# Tuning a nanobody against a Deinococcus luciferase family protein

Target, possibly one domain of the protein: MNSHKMLSAMTQILQSLARWPGVTLNAHRYGGLGVFVEGQELGQLHDCGLLDVSLTTVDRDVLLKEGRVHPHQTFPESGWVTLPLDGIMDVPLAMKALSMAHARVPHLATLQSIRPQEQR

Starting nanobody (VHH): QVQLQESGGGLVQTGGSLRLSCKASGRLSSFYAMAWSRQAPGKQREFVASIRISSGKTYYSGSVKGRFTVSRDNAKETVYLQMNDLKPEDSAVYYCAAALATGGDGYSPDNIYWGRGTQVTVSS

This is the structural model for those sequences.
Amino acid sequence: MNSHKMLSAMTQILQSLARWPGVTLNAHRYGGLGVFVEGQELGQLHDCGLLDVSLTTVDRDVLLKEGRVHPHQTFPESGWVTLPLDGIMDVPLAMKALSMAHARVPHLATLQSIRPQEQR
Amino acid sequence: QVQLQESGGGLVQTGGSLRLSCKASGRLSSFYAMAWSRQAPGKQREFVASIRISSGKTYYSGSVKGRFTVSRDNAKETVYLQMNDLKPEDSAVYYCAAALATGGDGYSPDNIYWGRGTQVTVSS
Repeated sequence: MNSHKMLSAMTQILQSLARWPGVTLNAHRYGGLGVFVEGQELGQLHDCGLLDVSLTTVDRDVLLKEGRVHPHQTFPESGWVTLPLDGIMDVPLAMKALSMAHARVPHLATLQSIRPQEQR
Repeated sequence: QVQLQESGGGLVQTGGSLRLSCKASGRLSSFYAMAWSRQAPGKQREFVASIRISSGKTYYSGSVKGRFTVSRDNAKETVYLQMNDLKPEDSAVYYCAAALATGGDGYSPDNIYWGRGTQVTVSS
């Protein structure tokens, strides 16, 4: 049962990510999928049902208030967070975390076209 | 590949001290951070302390804060964990971890490397 609910949550997350511009999914060496936008890593979706997301420490601190978001086990002072995926109820928070990571990644084409105008 | 070798573990009485060393196969300046974690029998591995290489800033779990100190020697490519006022609950295998820097001020969990560990046993 937990495996079925975990897989349903993971599938819904992956389906949503497929609609995001520039997202790619790569296998990573510890199993599961790395989530990238234009070469920048947003997170890692592990086969055991954990989602790691790369955030600024400011965004991490906002999400840590949600109660189901945890600091990264090895470097808890970093911006990386870990979320369990026990079922579909976890998908909204997972997508919120991934959206915060996505919004912070410099989309090289977009940011570089904006930066010259801003530097005038 | 990064290789890490811990040393300095052993048997010590309650209230005693030990200093662990973690020697890296490469330059510390290539790392985002180095950390110490520990695992007691039947428990999950837990964070103990870390040092951010670029700034030298240190971080500690609540259970060791004030008793343990992490430091580094860049010339020896080594990070240390000074453990004072040891308690039986500090008994564990202590692991060193290092994350390679990815440029800027970040790392990827895929680039975290672990040592083989060193046993610390604190007797009553």

The site on the target combines strand residues His28, Phe36, Glu41, Gln44, Asp52 and Trp80 with loop residues Arg29, Tyr30 and His72 through Ser78. All structures and binding effects here are predicted by computer, not measured in a lab.

Numbering runs sequentially along each chain, with no antibody scheme. Every mutation is in the nanobody and is made on, and compared with, the best design so far.

## Trial 1

Tyr59 to Trp changes a CDR2 residue that rests against target Glu77. Predicted affinity decreases sharply, and the variant has no reliable binding mode. The larger indole may not fit where the tyrosine ring does.

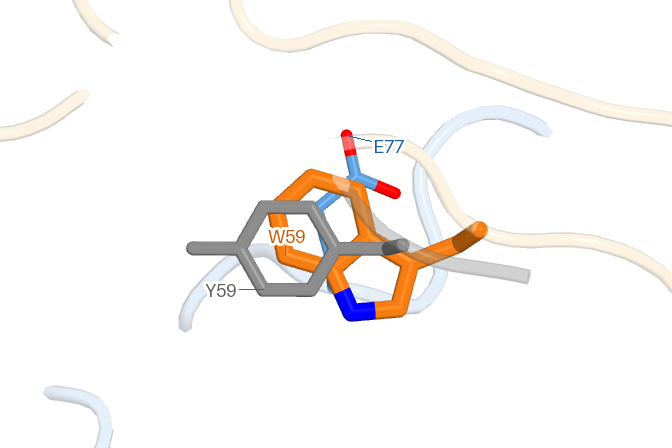
Tyr59 to Trp near Glu77, with the old side chain gray, the new one orange and target residues blue. Only one of the repeated predictions is pictured each time, with dashes for its possible hydrogen bonds; the discussion ignores those that don't recur across predictions.

## Trial 2

Ile112 in CDR3 becomes Arg. The isoleucine packs against target Thr74 and Phe75, with a backbone hydrogen bond to Arg29.

The mutation is expected to hurt badly, leaving the complex uncertain. A long, positive side chain is probably a poor match for nonpolar packing, especially near the target's own Arg29.

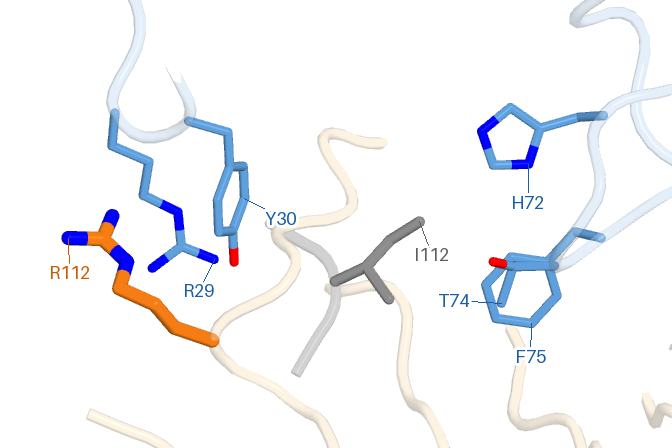
Ile112 to Arg, overlaid on the earlier complex, with target Arg29, Thr74 and Phe75.

## Trial 3

Three CDR3 mutations come together: Ala98 to Phe, Ser108 to Met and Pro109 to Trp. On the target, Ala98 grazes Phe75, Ser108 hydrogen-bonds to Glu41, and Pro109 lies against Gln44 and Trp80.

This variant comes out behind in the prediction and cannot be placed with confidence. All three add bulk, and methionine cannot replace the serine's hydroxyl bond, but their effects are inseparable here.

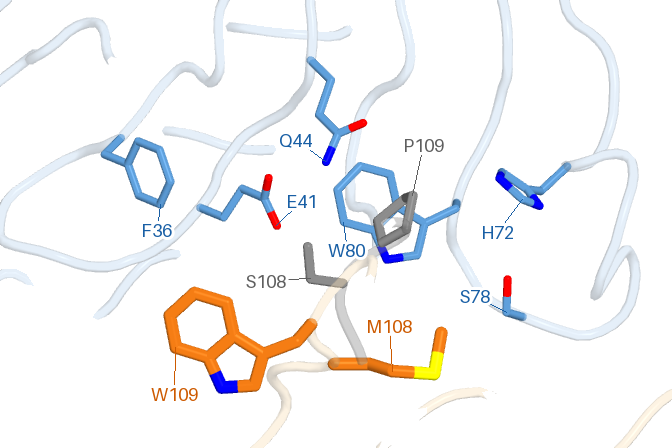
Pro109 to Trp and Ser108 to Met, overlaid on the earlier complex, with target Glu41, Gln44 and Trp80.

## Trial 4

This trial combines Ala33 to His in CDR1 with Tyr107 to Phe and Asp110 to Phe in CDR3. Ala33 touches target Phe75. Tyr107 packs against target Phe75, Ser78 and Trp80, hydrogen-bonding to Ser78 and, through backbone, to Trp80. Asp110 hydrogen-bonds to target His28 and Arg29 but sits near the similarly charged Glu41.

Predicted affinity decreases, and no dependable complex emerges. Crowding or lost hydrogen bonds could be responsible, though no single mutation can be blamed.

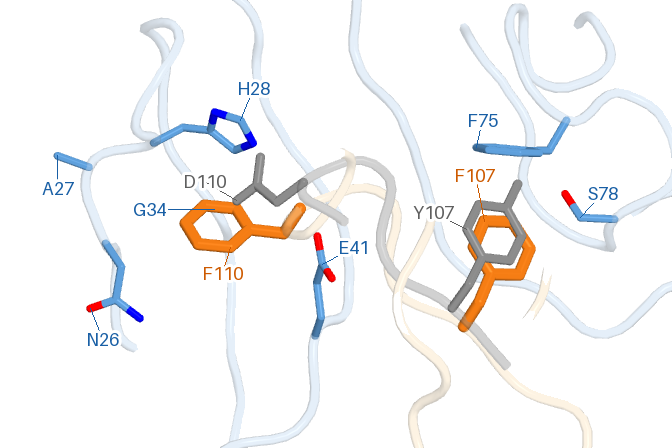
Asp110 to Phe and Tyr107 to Phe, with target His28, Glu41, Phe75 and Ser78.

## Trial 5

Tyr113 to Glu replaces a CDR3 ring that lies against target Arg29. The change is expected to hurt, and the docking becomes uncertain. Glutamate could in principle pair with arginine, but a flat aromatic surface seems to serve better here.

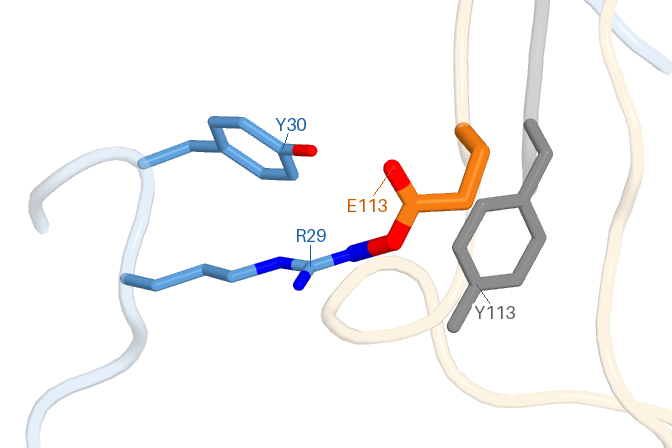
Tyr113 to Glu beside target Arg29 and Tyr30.

## Trial 6

Tyr107 to Phe now appears alone, removing the hydroxyl from the ring that contacts target Phe75, Ser78 and Trp80 and hydrogen-bonds to Ser78.

Predicted affinity increases greatly, and this becomes the best design so far. Phe107 keeps the packing and the backbone bond to Trp80. The Ser78 hydrogen bond goes, as does nanobody Ile112's contact with target Thr74. Perhaps the hydroxyl costs more to strip of water than its bond repays. This also suggests that trial 4's loss involves its other mutations.

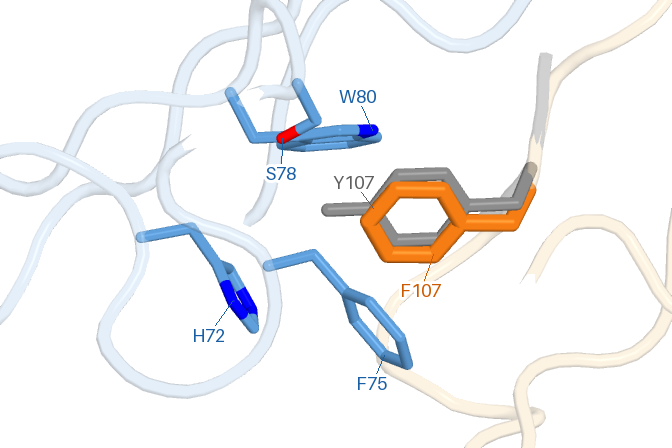
Tyr107 to Phe among target His72, Phe75, Ser78 and Trp80.

## Trial 7

Ala35 to Tyr enlarges a CDR1 residue in contact with target Phe75. The variant falls far behind in the prediction, with no trustworthy placement. The target's ring probably needs the room that alanine leaves.

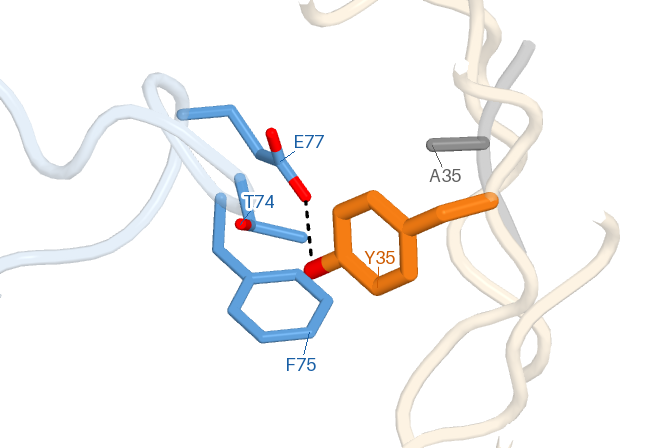
Ala35 to Tyr near target Thr74, Phe75 and Glu77.

## Trial 8

Ser50 to Phe in CDR2 accompanies Ser108 to Gln and Asp110 to Leu in CDR3. Each original residue hydrogen-bonds to the target: Ser50 to Glu77, Ser108 now to both Glu41 and Gln44, and Asp110 to His28.

Predicted affinity drops steeply, and the binding mode is unresolved. Replacing three compact polar side chains may disrupt both bonding and fit, but their individual shares are unknown.

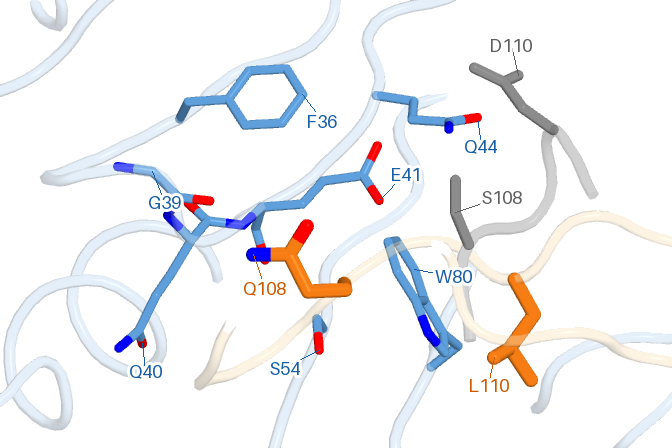
Asp110 to Leu and Ser108 to Gln, overlaid on the earlier complex, with target Phe36, Glu41 and Gln44.

## Trial 9

Pro109 to Leu alters the CDR3 residue lying against target Gln44 and Trp80. It is expected to help, and it is carried forward.

Leu109 keeps both contacts and also reaches target Asp52 and His72, although nanobody Ser108 loses its bond to Gln44. Leucine likely fills space that proline leaves open, and it frees a backbone NH for hydrogen bonding.

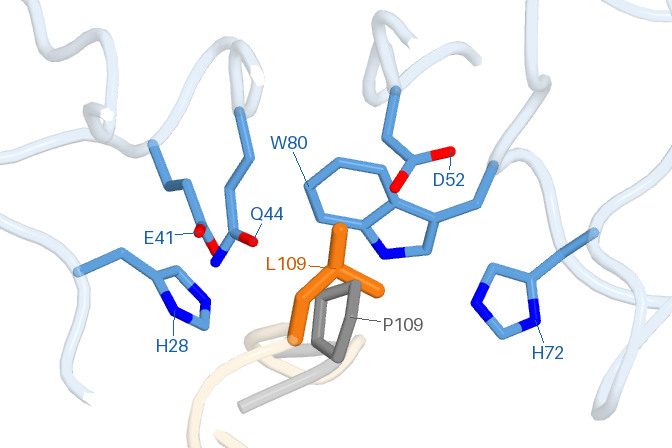
Pro109 to Leu with target Gln44, Asp52, His72 and Trp80.

## Trial 10

Tyr32 to Asn in CDR1 joins Ala99 to Val and Phe107 to Ile in CDR3. On the target, Tyr32 touches Ser78, Ala99 touches Phe75, and Phe107 contacts Phe75, Ser78 and Trp80.

The combination comes out ahead in the prediction, so all three stay. Asn32 makes no lasting contact, Val99 still meets Phe75, and Ile107 retains Phe75 and Trp80 while releasing Ser78.

Elsewhere, nanobody Phe47 replaces Arg45 in backbone bonding to target Gln73. Leu109 gains a backbone bond to target His28 but leaves Gln44, Asp110 meets target Phe36, and Ser50 loses its bond to target Glu77. The branched side chains may let the nanobody settle more snugly, though no one mutation can take the credit.

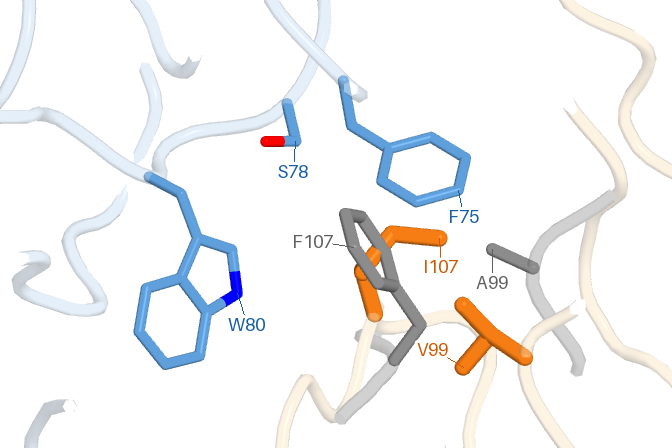
Phe107 to Ile and Ala99 to Val with target Phe75, Ser78 and Trp80.

## Trial 11

Ala33 to Gly comes with two reversions, Ile107 to Phe and Leu109 to Pro. All three existing residues touch target Phe75. Ile107 also holds target Trp80, while Leu109 packs against Asp52, His72 and Trp80 and makes backbone bonds to His28 and Glu41.

Predicted affinity decreases substantially. Gly33 only brushes Phe75, Phe107 trades Trp80 for His72 and Ser78, and Pro109 keeps just Trp80 while regaining Gln44. New contacts, including a salt bridge from nanobody Asp110 to target Arg29, apparently cannot offset the lost packing and backbone bonds. Trial 9 suggests that proline explains part of the loss.

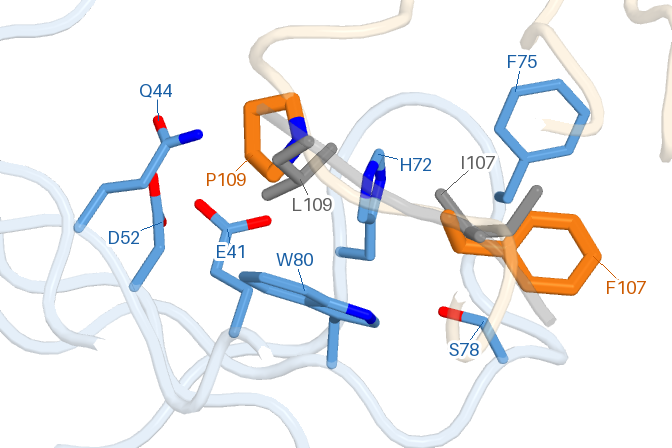
Leu109 to Pro and Ile107 to Phe with target Asp52, His72, Phe75 and Trp80.

## Trial 12

Val99 to Tyr puts a ring at a CDR3 position touching target Phe75. This is expected to hurt severely, and no convincing complex forms. Since alanine and valine both fit, tyrosine is probably too large.

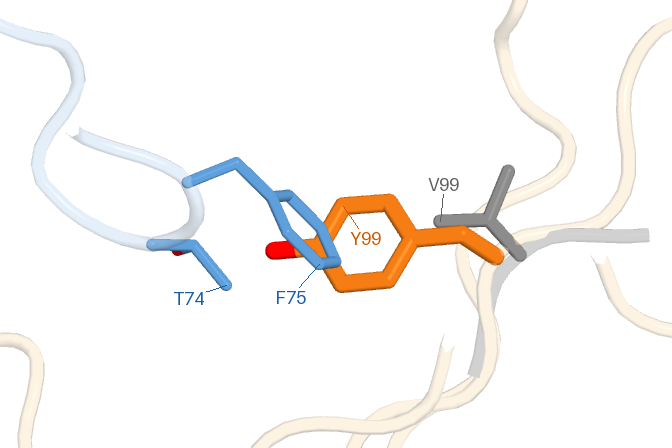
Val99 to Tyr, overlaid on the earlier complex, with target Thr74 and Phe75.

## Trial 13

Ala97, at the base of CDR3 and only just reaching target Thr74, becomes Ile. The prediction puts this variant far behind, with its placement in doubt. So faint a contact does not explain the drop, though added bulk might disturb the loop's base.

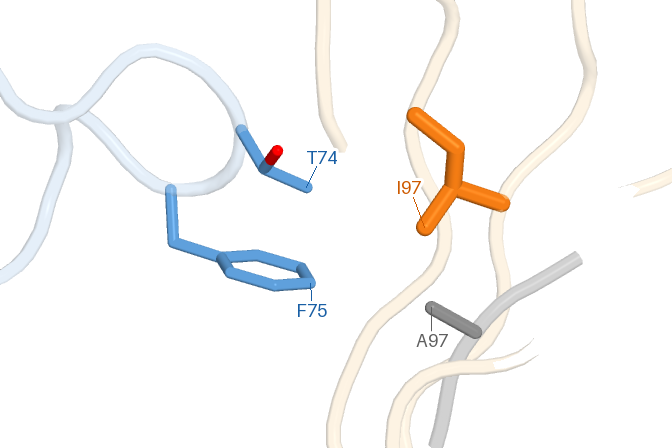
Ala97 to Ile near target Thr74 and Phe75.

## Trial 14

Ser50 to Asn changes a CDR2 residue now only skimming target Phe75 and Glu77. Predicted affinity is essentially unchanged, and serine stays.

Asn50 packs against Phe75 and hydrogen-bonds to Glu77 and the backbone of target Thr74, while nanobody Arg52 gains packing with Glu77. The new bonds may merely replace those these groups would make with water.

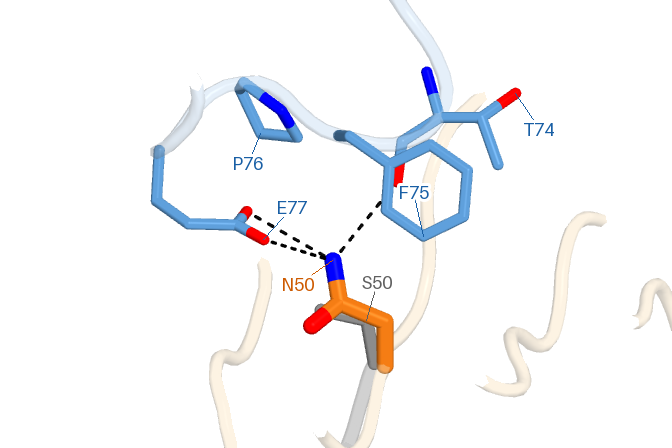
Ser50 to Asn beside target Thr74, Phe75, Pro76 and Glu77.

## Trial 15

Ile107 to Asp places a charge at the CDR3 position that packs against target Phe75 and Trp80. Predicted affinity plunges. The nanobody docks differently, with Asp107 making only glancing contact with target Thr56 and Arg104. Burying a carboxylate against two aromatic rings is probably too costly.

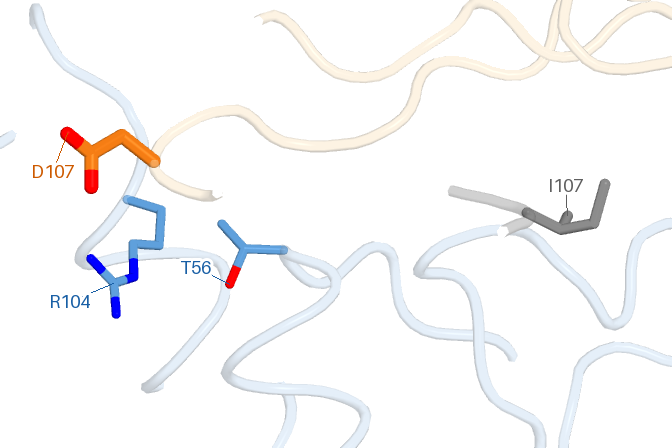
Ile107 to Asp near target Thr56 and Arg104, with the earlier nanobody overlaid on the new placement.

## Trial 16

Gly106 to Ser affects a CDR3 residue with no persistent target contact. The variant comes out level in the prediction, and glycine stays. Serine does not engage the target either, which likely explains the tie.

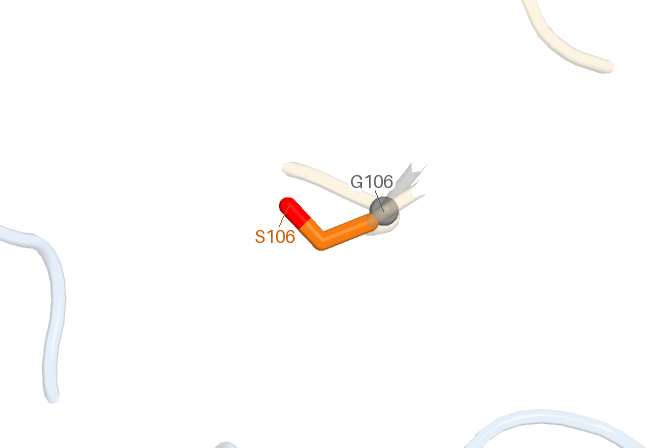
Gly106 to Ser, with no target residue near enough to draw.

## Trial 17

Leu109 to Glu replaces the CDR3 side chain nestled among target Asp52, His72, Phe75 and Trp80. It is expected to hurt greatly, and the complex becomes unreliable. Glutamate probably sacrifices nonpolar packing while bringing negative charge near the target's Asp52 and Glu41.

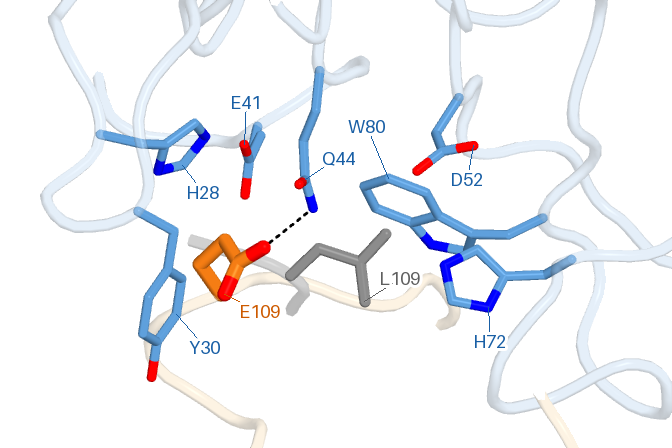
Leu109 to Glu with target Glu41, Asp52, His72 and Trp80.

## What this target wants

The best design overall comes from trial 10 and carries Tyr32 to Asn, Ala99 to Val, Tyr107 to Ile and Pro109 to Leu. Its modelled interface is confident, and its predicted affinity is far above the starting nanobody's.

Final sequence: QVQLQESGGGLVQTGGSLRLSCKASGRLSSFNAMAWSRQAPGKQREFVASIRISSGKTYYSGSVKGRFTVSRDNAKETVYLQMNDLKPEDSAVYYCAAVLATGGDGISLDNIYWGRGTQVTVSS

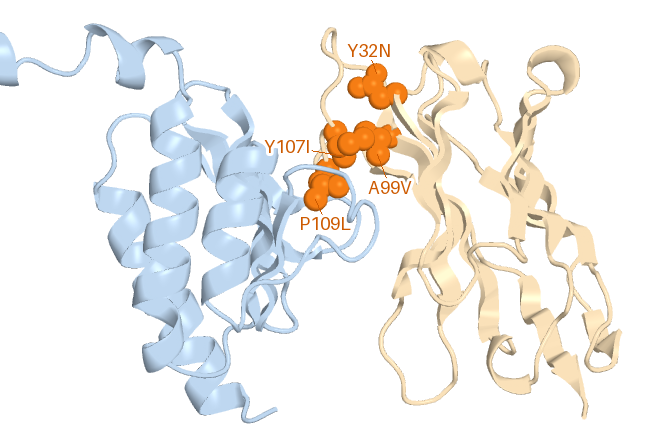
The final complex, with the target pale blue, the nanobody pale orange and side chains that differ from the start as orange spheres.

The predictions favor close, nonpolar packing around target Phe75 and Trp80. Nanobody position 107 suits Phe or, alongside Asn32 and Val99, Ile. Position 109 suits Leu, and both positions also make backbone hydrogen bonds to the target. Small side chains appear to leave room for Phe75: Ala at 33 and 35, and Ala or Val at 99.

Around this core, the favored design keeps nanobody Ser108 and Asp110 bonded to target Glu41, the latter through backbone. Its Tyr59 and a salt bridge from Arg52 hold target Glu77, and Tyr113 lies against target Arg29. Framework Phe47 engages target Gln73 and Pro76, and framework Trp114 engages Tyr30 and Thr74.

The predictions argue against acidic residues at nanobody positions 107, 109 and 113, arginine at 112, and large additions of bulk at 35, 59, 97 and 99. Extra hydrogen bonds alone, as with Asn50, bring no expected gain.